The binder covers a mostly helical face of a DUF982 domain-containing protein from Mesorhizobium, where leucine, methionine and alanine side chains lie among polar and charged ones. It is a 69-residue minibinder and meets this surface with its first two helices.

Target sequence: FERPVVVQLSRHAAERVVFDVNDAATILLRDLTRETEKRKAAMDACLRVLRGESHPPAARRAFVAAALEAKILRSD

Starting binder: MSRRELREILRDALESAERAKRRGDRDAYRRYLLFIGAFFSAITGEPIDVNEDEPPEVLERRIRRALAA

A model of the two together, with the target as the first chain:
């Protein structure tokens, strides 16, 4: 990502620094699991980057939107 | 990222896919499997085929073999 994204999965969890699409995908697979349209869009955007069909800025943007909706975004 | 952490991610991701299948959301199940295949293919550098008509244990075994290499 051009700039890291910082999330906090709960009020008691340590902050997580998201440096790339692999970090974002890990959170989407393990931690940000409530199925919403923004989560679905973030997964699709990350998938396209992983397949070489898109570039990281699009996935970063979609992940930030999903993190904001889930109220876990701390810094972008 | 350690192989143990990657195996934990694989387990959690497959559980999410199975939950989608149990609630009858076939599209979510398929998308989860495709995502899992793409994620681990990118990490291992190996192509990982995804077939939603196979038991998810087949995909899991294929990925575990790739992680062990």

Every structure and every effect on binding described here is computed, not measured.

At the start, the binder's second helix lays F35 against target A25, L29, M43, C46 and L47, with binder Y32 and F39 on either side. From the first helix, A13 touches target L29, while E8 and D12 form salt bridges with target R30. Each step is made on the best design so far, which I call the parent sequence.

The first step replaces D with P at position 12 and F with E at position 39. Against the parent sequence, the pair likely loses on binding by a wide margin. Binder D12 pairs with target R30, and binder F39 rests on target N22, A25 and L29. The variant has no reliable placement, so its contacts are unknown. Proline in a helix and a charge on a largely nonpolar patch are both plausible causes.

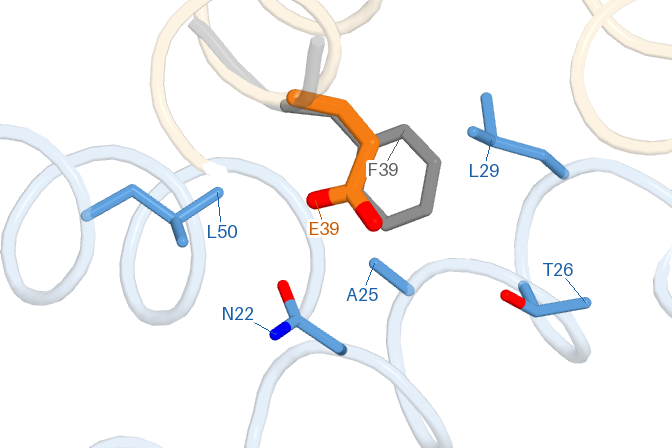
F to E at position 39 near target N22, A25, T26, L29 and L50, with the old side chain gray, the new one orange and target residues blue. Only one of the repeated predictions is pictured each time, with dashes for its possible hydrogen bonds; the text counts only contacts that most of the models share.

Scoring of A to Y at position 13 places its predicted binding far below the parent sequence. The alanine sits directly against target L29, and with tyrosine the model finds no convincing complex. I infer that there is too little room for a ring.

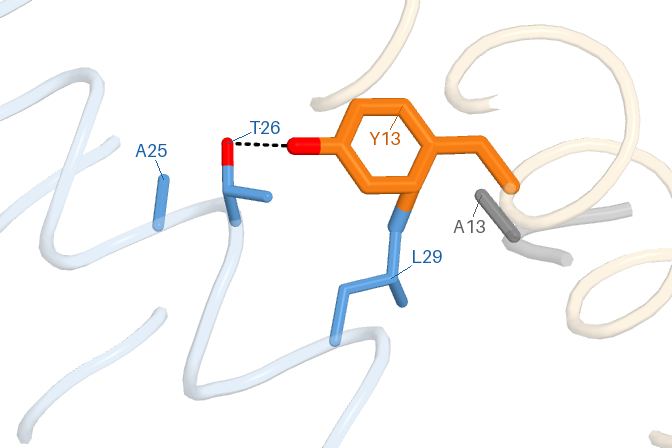
A to Y at position 13, beside target A25, T26 and L29.

With L to F at position 34 and A to S at position 38, the complex is predicted to form less readily. Both original residues, on the second helix, graze target L47, and A38 also brushes target L50 and R51. The variant's position is uncertain, so added bulk and added polarity both remain suspects.

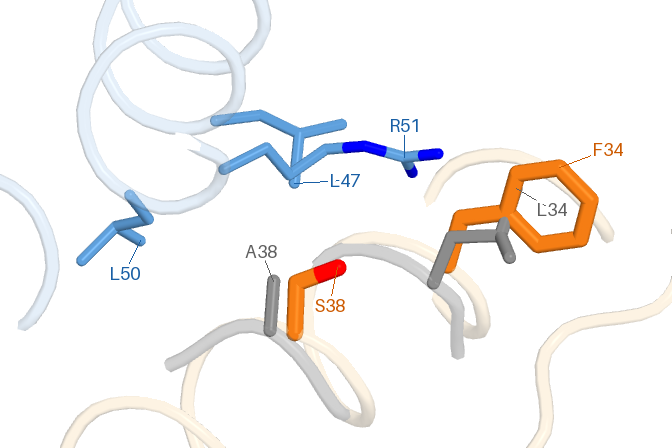
L to F at position 34 and A to S at position 38, with target L47, L50 and R51.

Next come Y to K at position 32 and A to M at position 38. The predicted verdict is a large loss. Binder Y32 lies on target L29 and M43 and hydrogen-bonds to target R39. Lysine might be repelled by that arginine, and methionine might crowd the area around target L50, but there is no trustworthy complex to check either idea.

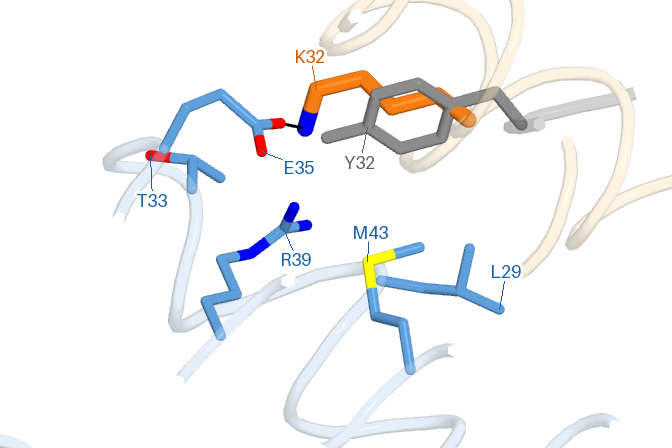
Y to K at position 32, with target L29, T33, E35, R39 and M43.

Carrying I to W at position 9 and F to D at position 39, the binder is expected to bind far worse than the parent sequence. Binder I9 rests against target T26 and R30, next to the patch under binder F39. The variant cannot be placed with confidence. This is the second acid at position 39 to accompany a large loss, though neither is tested alone.

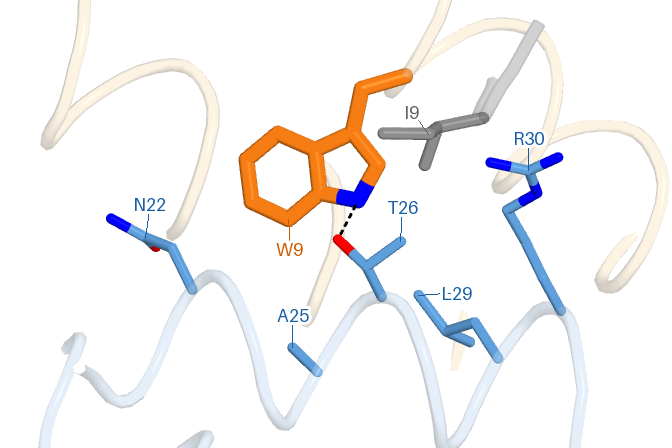
I to W at position 9, with target N22, A25, T26, L29 and R30.

The binder bearing A to I at position 13 and D to E at position 27 is predicted to stick worse than the parent sequence. Binder D27 has no lasting target contact, so suspicion falls on the branched side chain next to target L29. Without a dependable structure, that remains an inference.

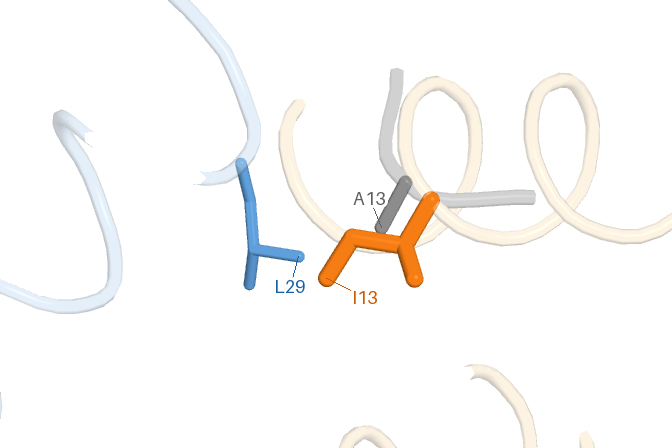
A to I at position 13, beside target L29.

Against the parent sequence, I to N at position 43 likely wins on binding. The isoleucine, on the second helix, has no consistent partner, whereas asparagine hydrogen-bonds to target N22. Amides can both donate and accept hydrogen bonds, which probably makes these two a good match. Elsewhere, binder E8 loses its salt bridge to target R30, and binder R11 no longer holds its positive charge near that arginine. N43 is carried forward.

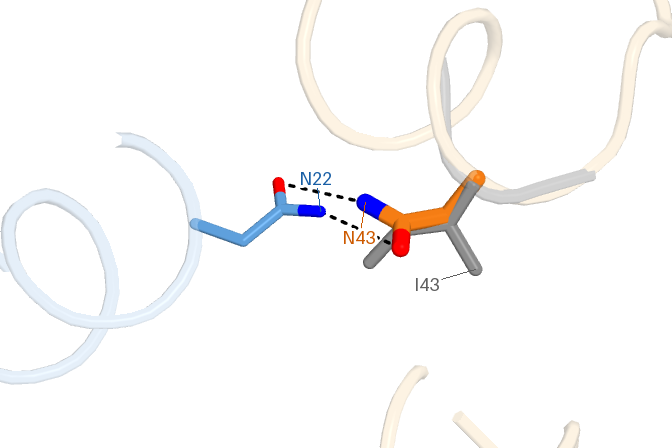
I to N at position 43, beside target N22.

Scoring of F to I at position 39 puts its modelled binding far below the parent sequence. The phenylalanine now spans target N22, A25 and L50, while isoleucine reaches target A25 and L29. Binder A38 settles onto target L50, but binder F35 leaves it, and the salt bridge from binder D12 to target R30 disappears. Hydrophobicity alone seems insufficient here, and the ring's shape and reach probably matter.

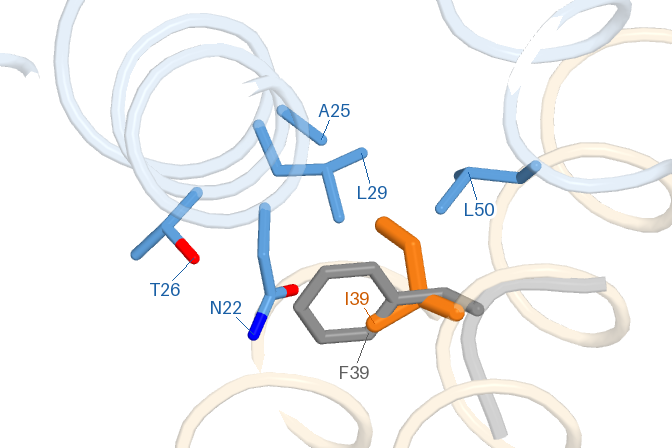
F to I at position 39, with target N22, A25, T26, L29 and L50.

With I to V at position 9 and F to Y at position 39, the complex is expected to form more readily. The smaller V9 keeps contact with target R30 and trades target T26 for L29. Binder Y39 covers target A25, T26 and L29 and hydrogen-bonds to T26. Binder A38 takes over from F35 on target L50, and binder Y32 leaves target L29. Keeping a ring while adding a hydrogen bond is an attractive explanation, but the valine may contribute too. Both replacements join the parent sequence.

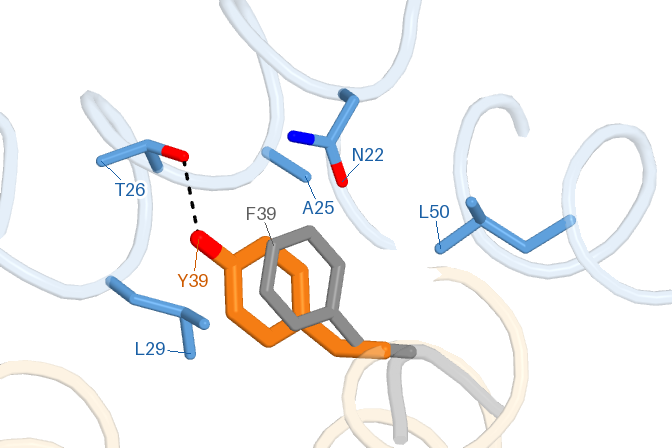
F to Y at position 39, with target N22, A25, T26, L29 and L50.

The next step is Y to M at position 32, and the computed verdict is neutral. Methionine keeps the contact with target M43 but gives up the hydrogen bond to target R39, suggesting that nonpolar contact does much of this position's work. The parent sequence keeps Y32.

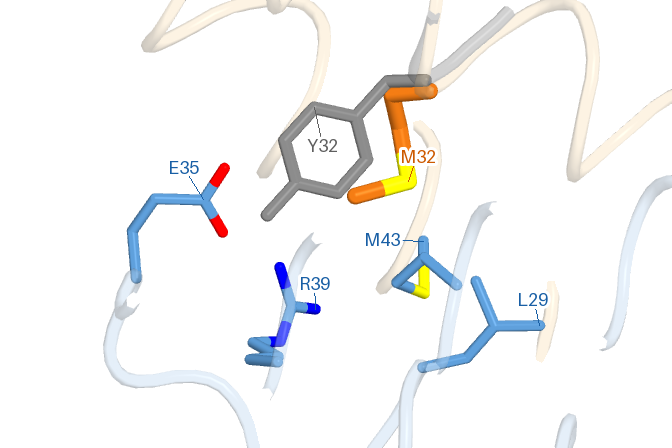
Y to M at position 32, with target L29, E35, R39 and M43.

Carrying F to W at position 35, the binder is predicted to bind far worse than the parent sequence. Phenylalanine nestles among target A25, L29, M43, C46 and L47, whereas the tryptophan variant finds no reliable docking position. The larger indole presumably fits this hydrophobic patch poorly.

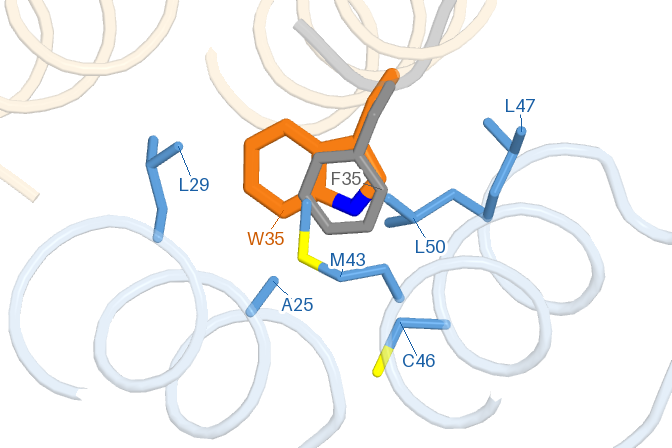
F to W at position 35, with target A25, L29, M43, C46, L47 and L50.

The binder bearing L to F at position 10 is modelled as sticking less well than the parent sequence. Leucine only skims target L29, and phenylalanine makes no steady contact. Binder E52 gains a salt bridge to target R51, but binder Y39 stops packing against target T26, so the harm may be indirect.

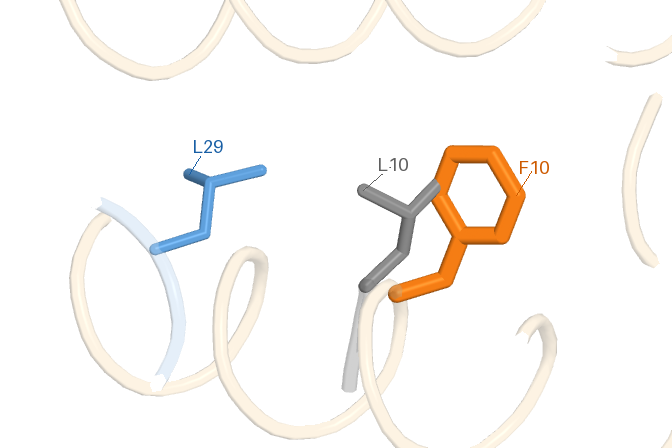
L to F at position 10, near target L29.

Against the parent sequence, D to P at position 12 with L to I at position 34 likely loses heavily on binding. The salt bridge to target R30 gives way to glancing contact with target L29 and R30, and binder V9 also slips off that arginine. Binder I34 now rests on target L47, and binder Y32 on target E35, without making up the difference. Proline is the likelier culprit, since it removes both a charge and a helical backbone hydrogen bond.

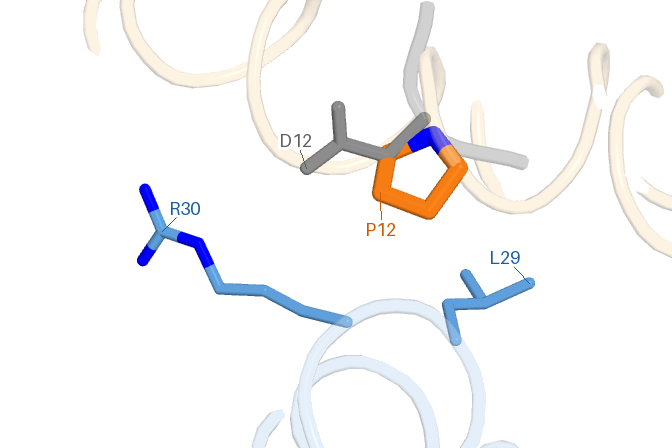
D to P at position 12, beside target L29 and R30.

Scoring of D to Y at position 12 with F to W at position 35 places predicted binding below the parent sequence. Y12 lies against target L29 and R30 but cannot form the salt bridge. W35 keeps most of phenylalanine's partners, loses target C46 and hydrogen-bonds to the backbone of target M43. Binder V9 and A38 lose their packing, while new contacts include a salt bridge from binder R23 to target E35. The loss is milder than with W35 alone, so tryptophan can apparently be accommodated here, at the price of a rearranged interface.

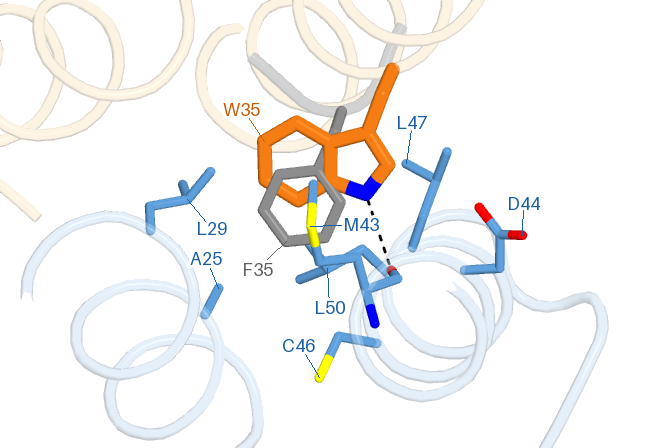
F to W at position 35, with target A25, L29, M43, D44, C46, L47 and L50.

With F to D at position 35 and Y to R at position 39, the complex is predicted to form far less readily. Both rings covering target A25 and L29 become charged side chains, and no credible bound arrangement emerges. Stripping water from charges to lay them on nonpolar surface is costly, which probably explains the result.

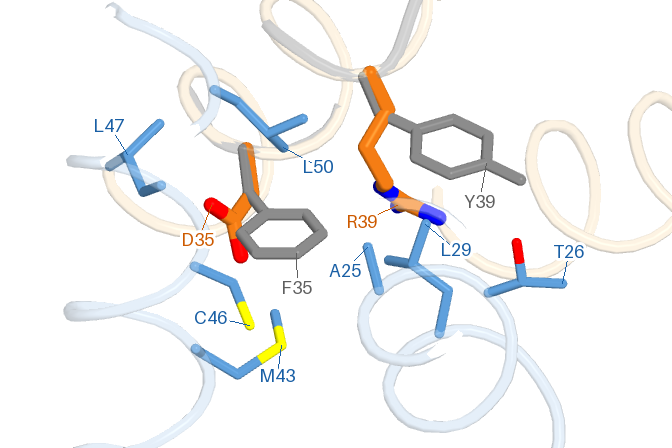
F to D at position 35 and Y to R at position 39, laid onto the earlier design's pose, with target A25, T26, L29, M43, C46, L47 and L50.

Then come A to T at position 13 and N to S at position 51. The predicted verdict is a large loss. Threonine touches target L29 as alanine does, and position 51, in a binder loop, has no steady partner either way. Binder R23 even gains a salt bridge to target E35, and binder F35 reaches target L50. The contacts do not explain this outcome.

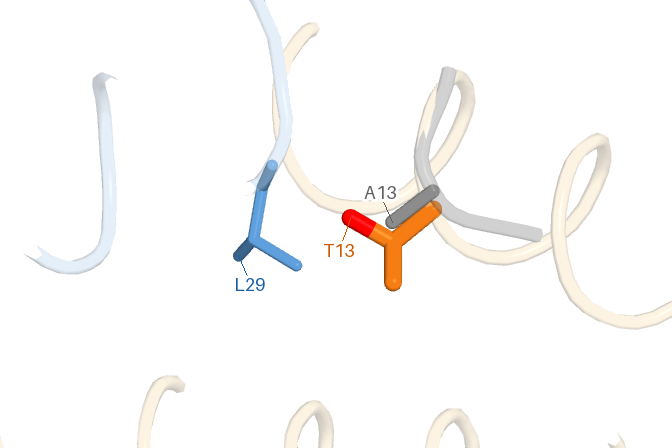
A to T at position 13, beside target L29.

Carrying E to T at position 8 and A to T at position 38, the binder is expected to bind much worse than the parent sequence. Position 8 only grazes target R30 before and after. Binder T38 keeps target L50 and adds target L47, which binder L34 now also meets. Extra contact therefore guarantees nothing. The cause is unclear, though threonine's modest helix propensity could matter at both sites.

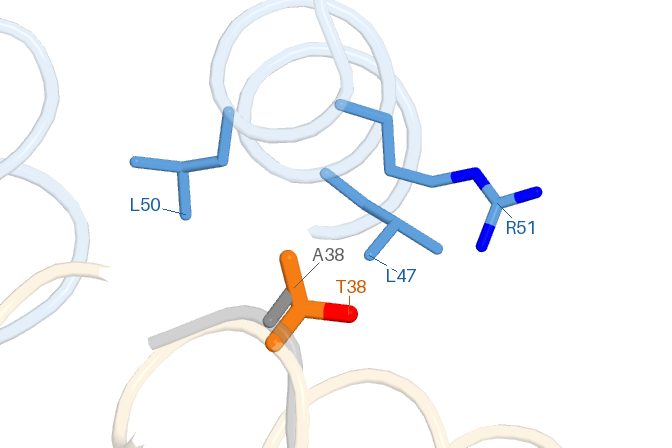
A to T at position 38, with target L47, L50 and R51.

The binder bearing D to E at position 12 and A to N at position 42 is predicted to stick far better than the parent sequence. E12 preserves the salt bridge to target R30 with a longer side chain that suits a helix better. Where alanine hardly reaches target L50, binder N42 rests against it and hydrogen-bonds to target N22, alongside binder N43. Either replacement could supply the gain, and both are carried forward.

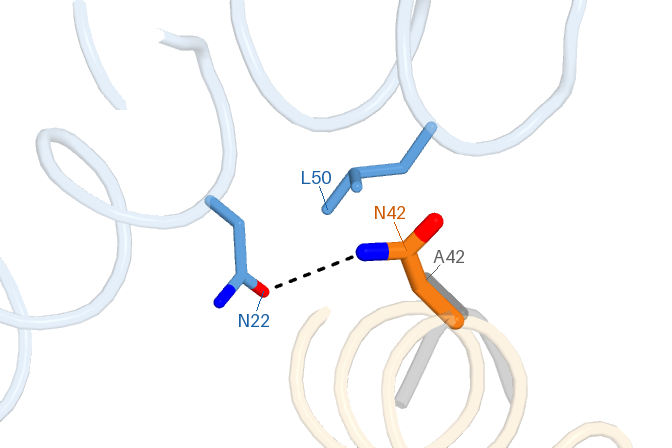
A to N at position 42, with target N22 and L50.

Against the parent sequence, S to N at position 16 with D to E at position 27 likely loses on binding. Neither original residue holds a steady target contact. Binder N16 just brushes target L29 and T33, and binder E27 remains unengaged. Binder Y32 loses a hydrogen bond to target E35, which may contribute, and neither replacement is kept.

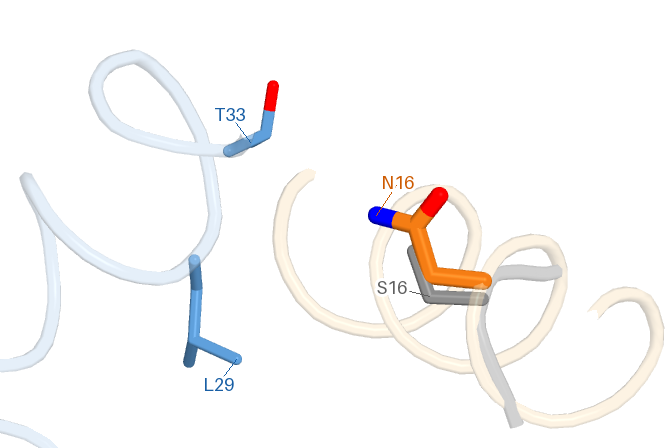
S to N at position 16, near target L29 and T33.

The best design overall carries I to V at position 9, D to E at 12, F to Y at 39, A to N at 42 and I to N at 43. Its interface is confidently modelled, and its predicted binding is far better than the starting binder's.

Final binder: MSRRELREVLREALESAERAKRRGDRDAYRRYLLFIGAYFSNNTGEPIDVNEDEPPEVLERRIRRALAA

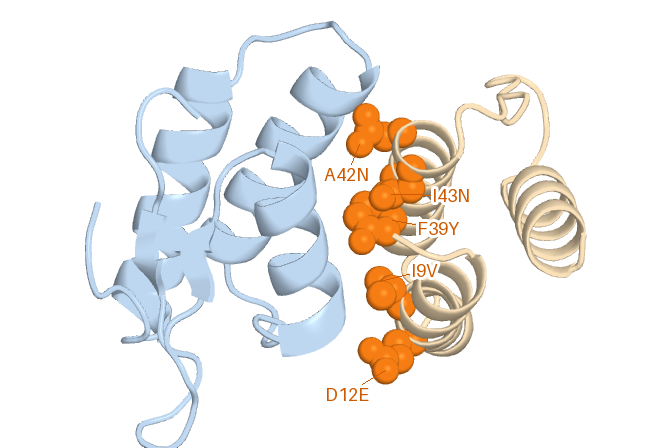
The whole final complex, with the target pale blue, the binder pale orange and side chains that differ from the start as orange spheres.

For this target, the predictions favor an aromatic center on the binder's second helix. That means phenylalanine at position 35 against target A25, L29, M43, C46 and L47, and a ring at position 39, where tyrosine can also hydrogen-bond to target T26. Position 32 accepts tyrosine or methionine against target M43. Alanine remains the preferred residue at position 13, facing target L29, and at position 38, facing target L50, although the evidence for 38 comes only from paired replacements.

Around that center, the favored design has valine at position 9 and glutamate at 12 against target R30, and asparagines at 42 and 43 bonding to target N22. The predictions argue against tryptophan at 35, isoleucine at 39, tyrosine at 13 and phenylalanine at 10. With less certainty about individual blame, they also discourage proline at 12 and charged side chains at 32, 35 or 39.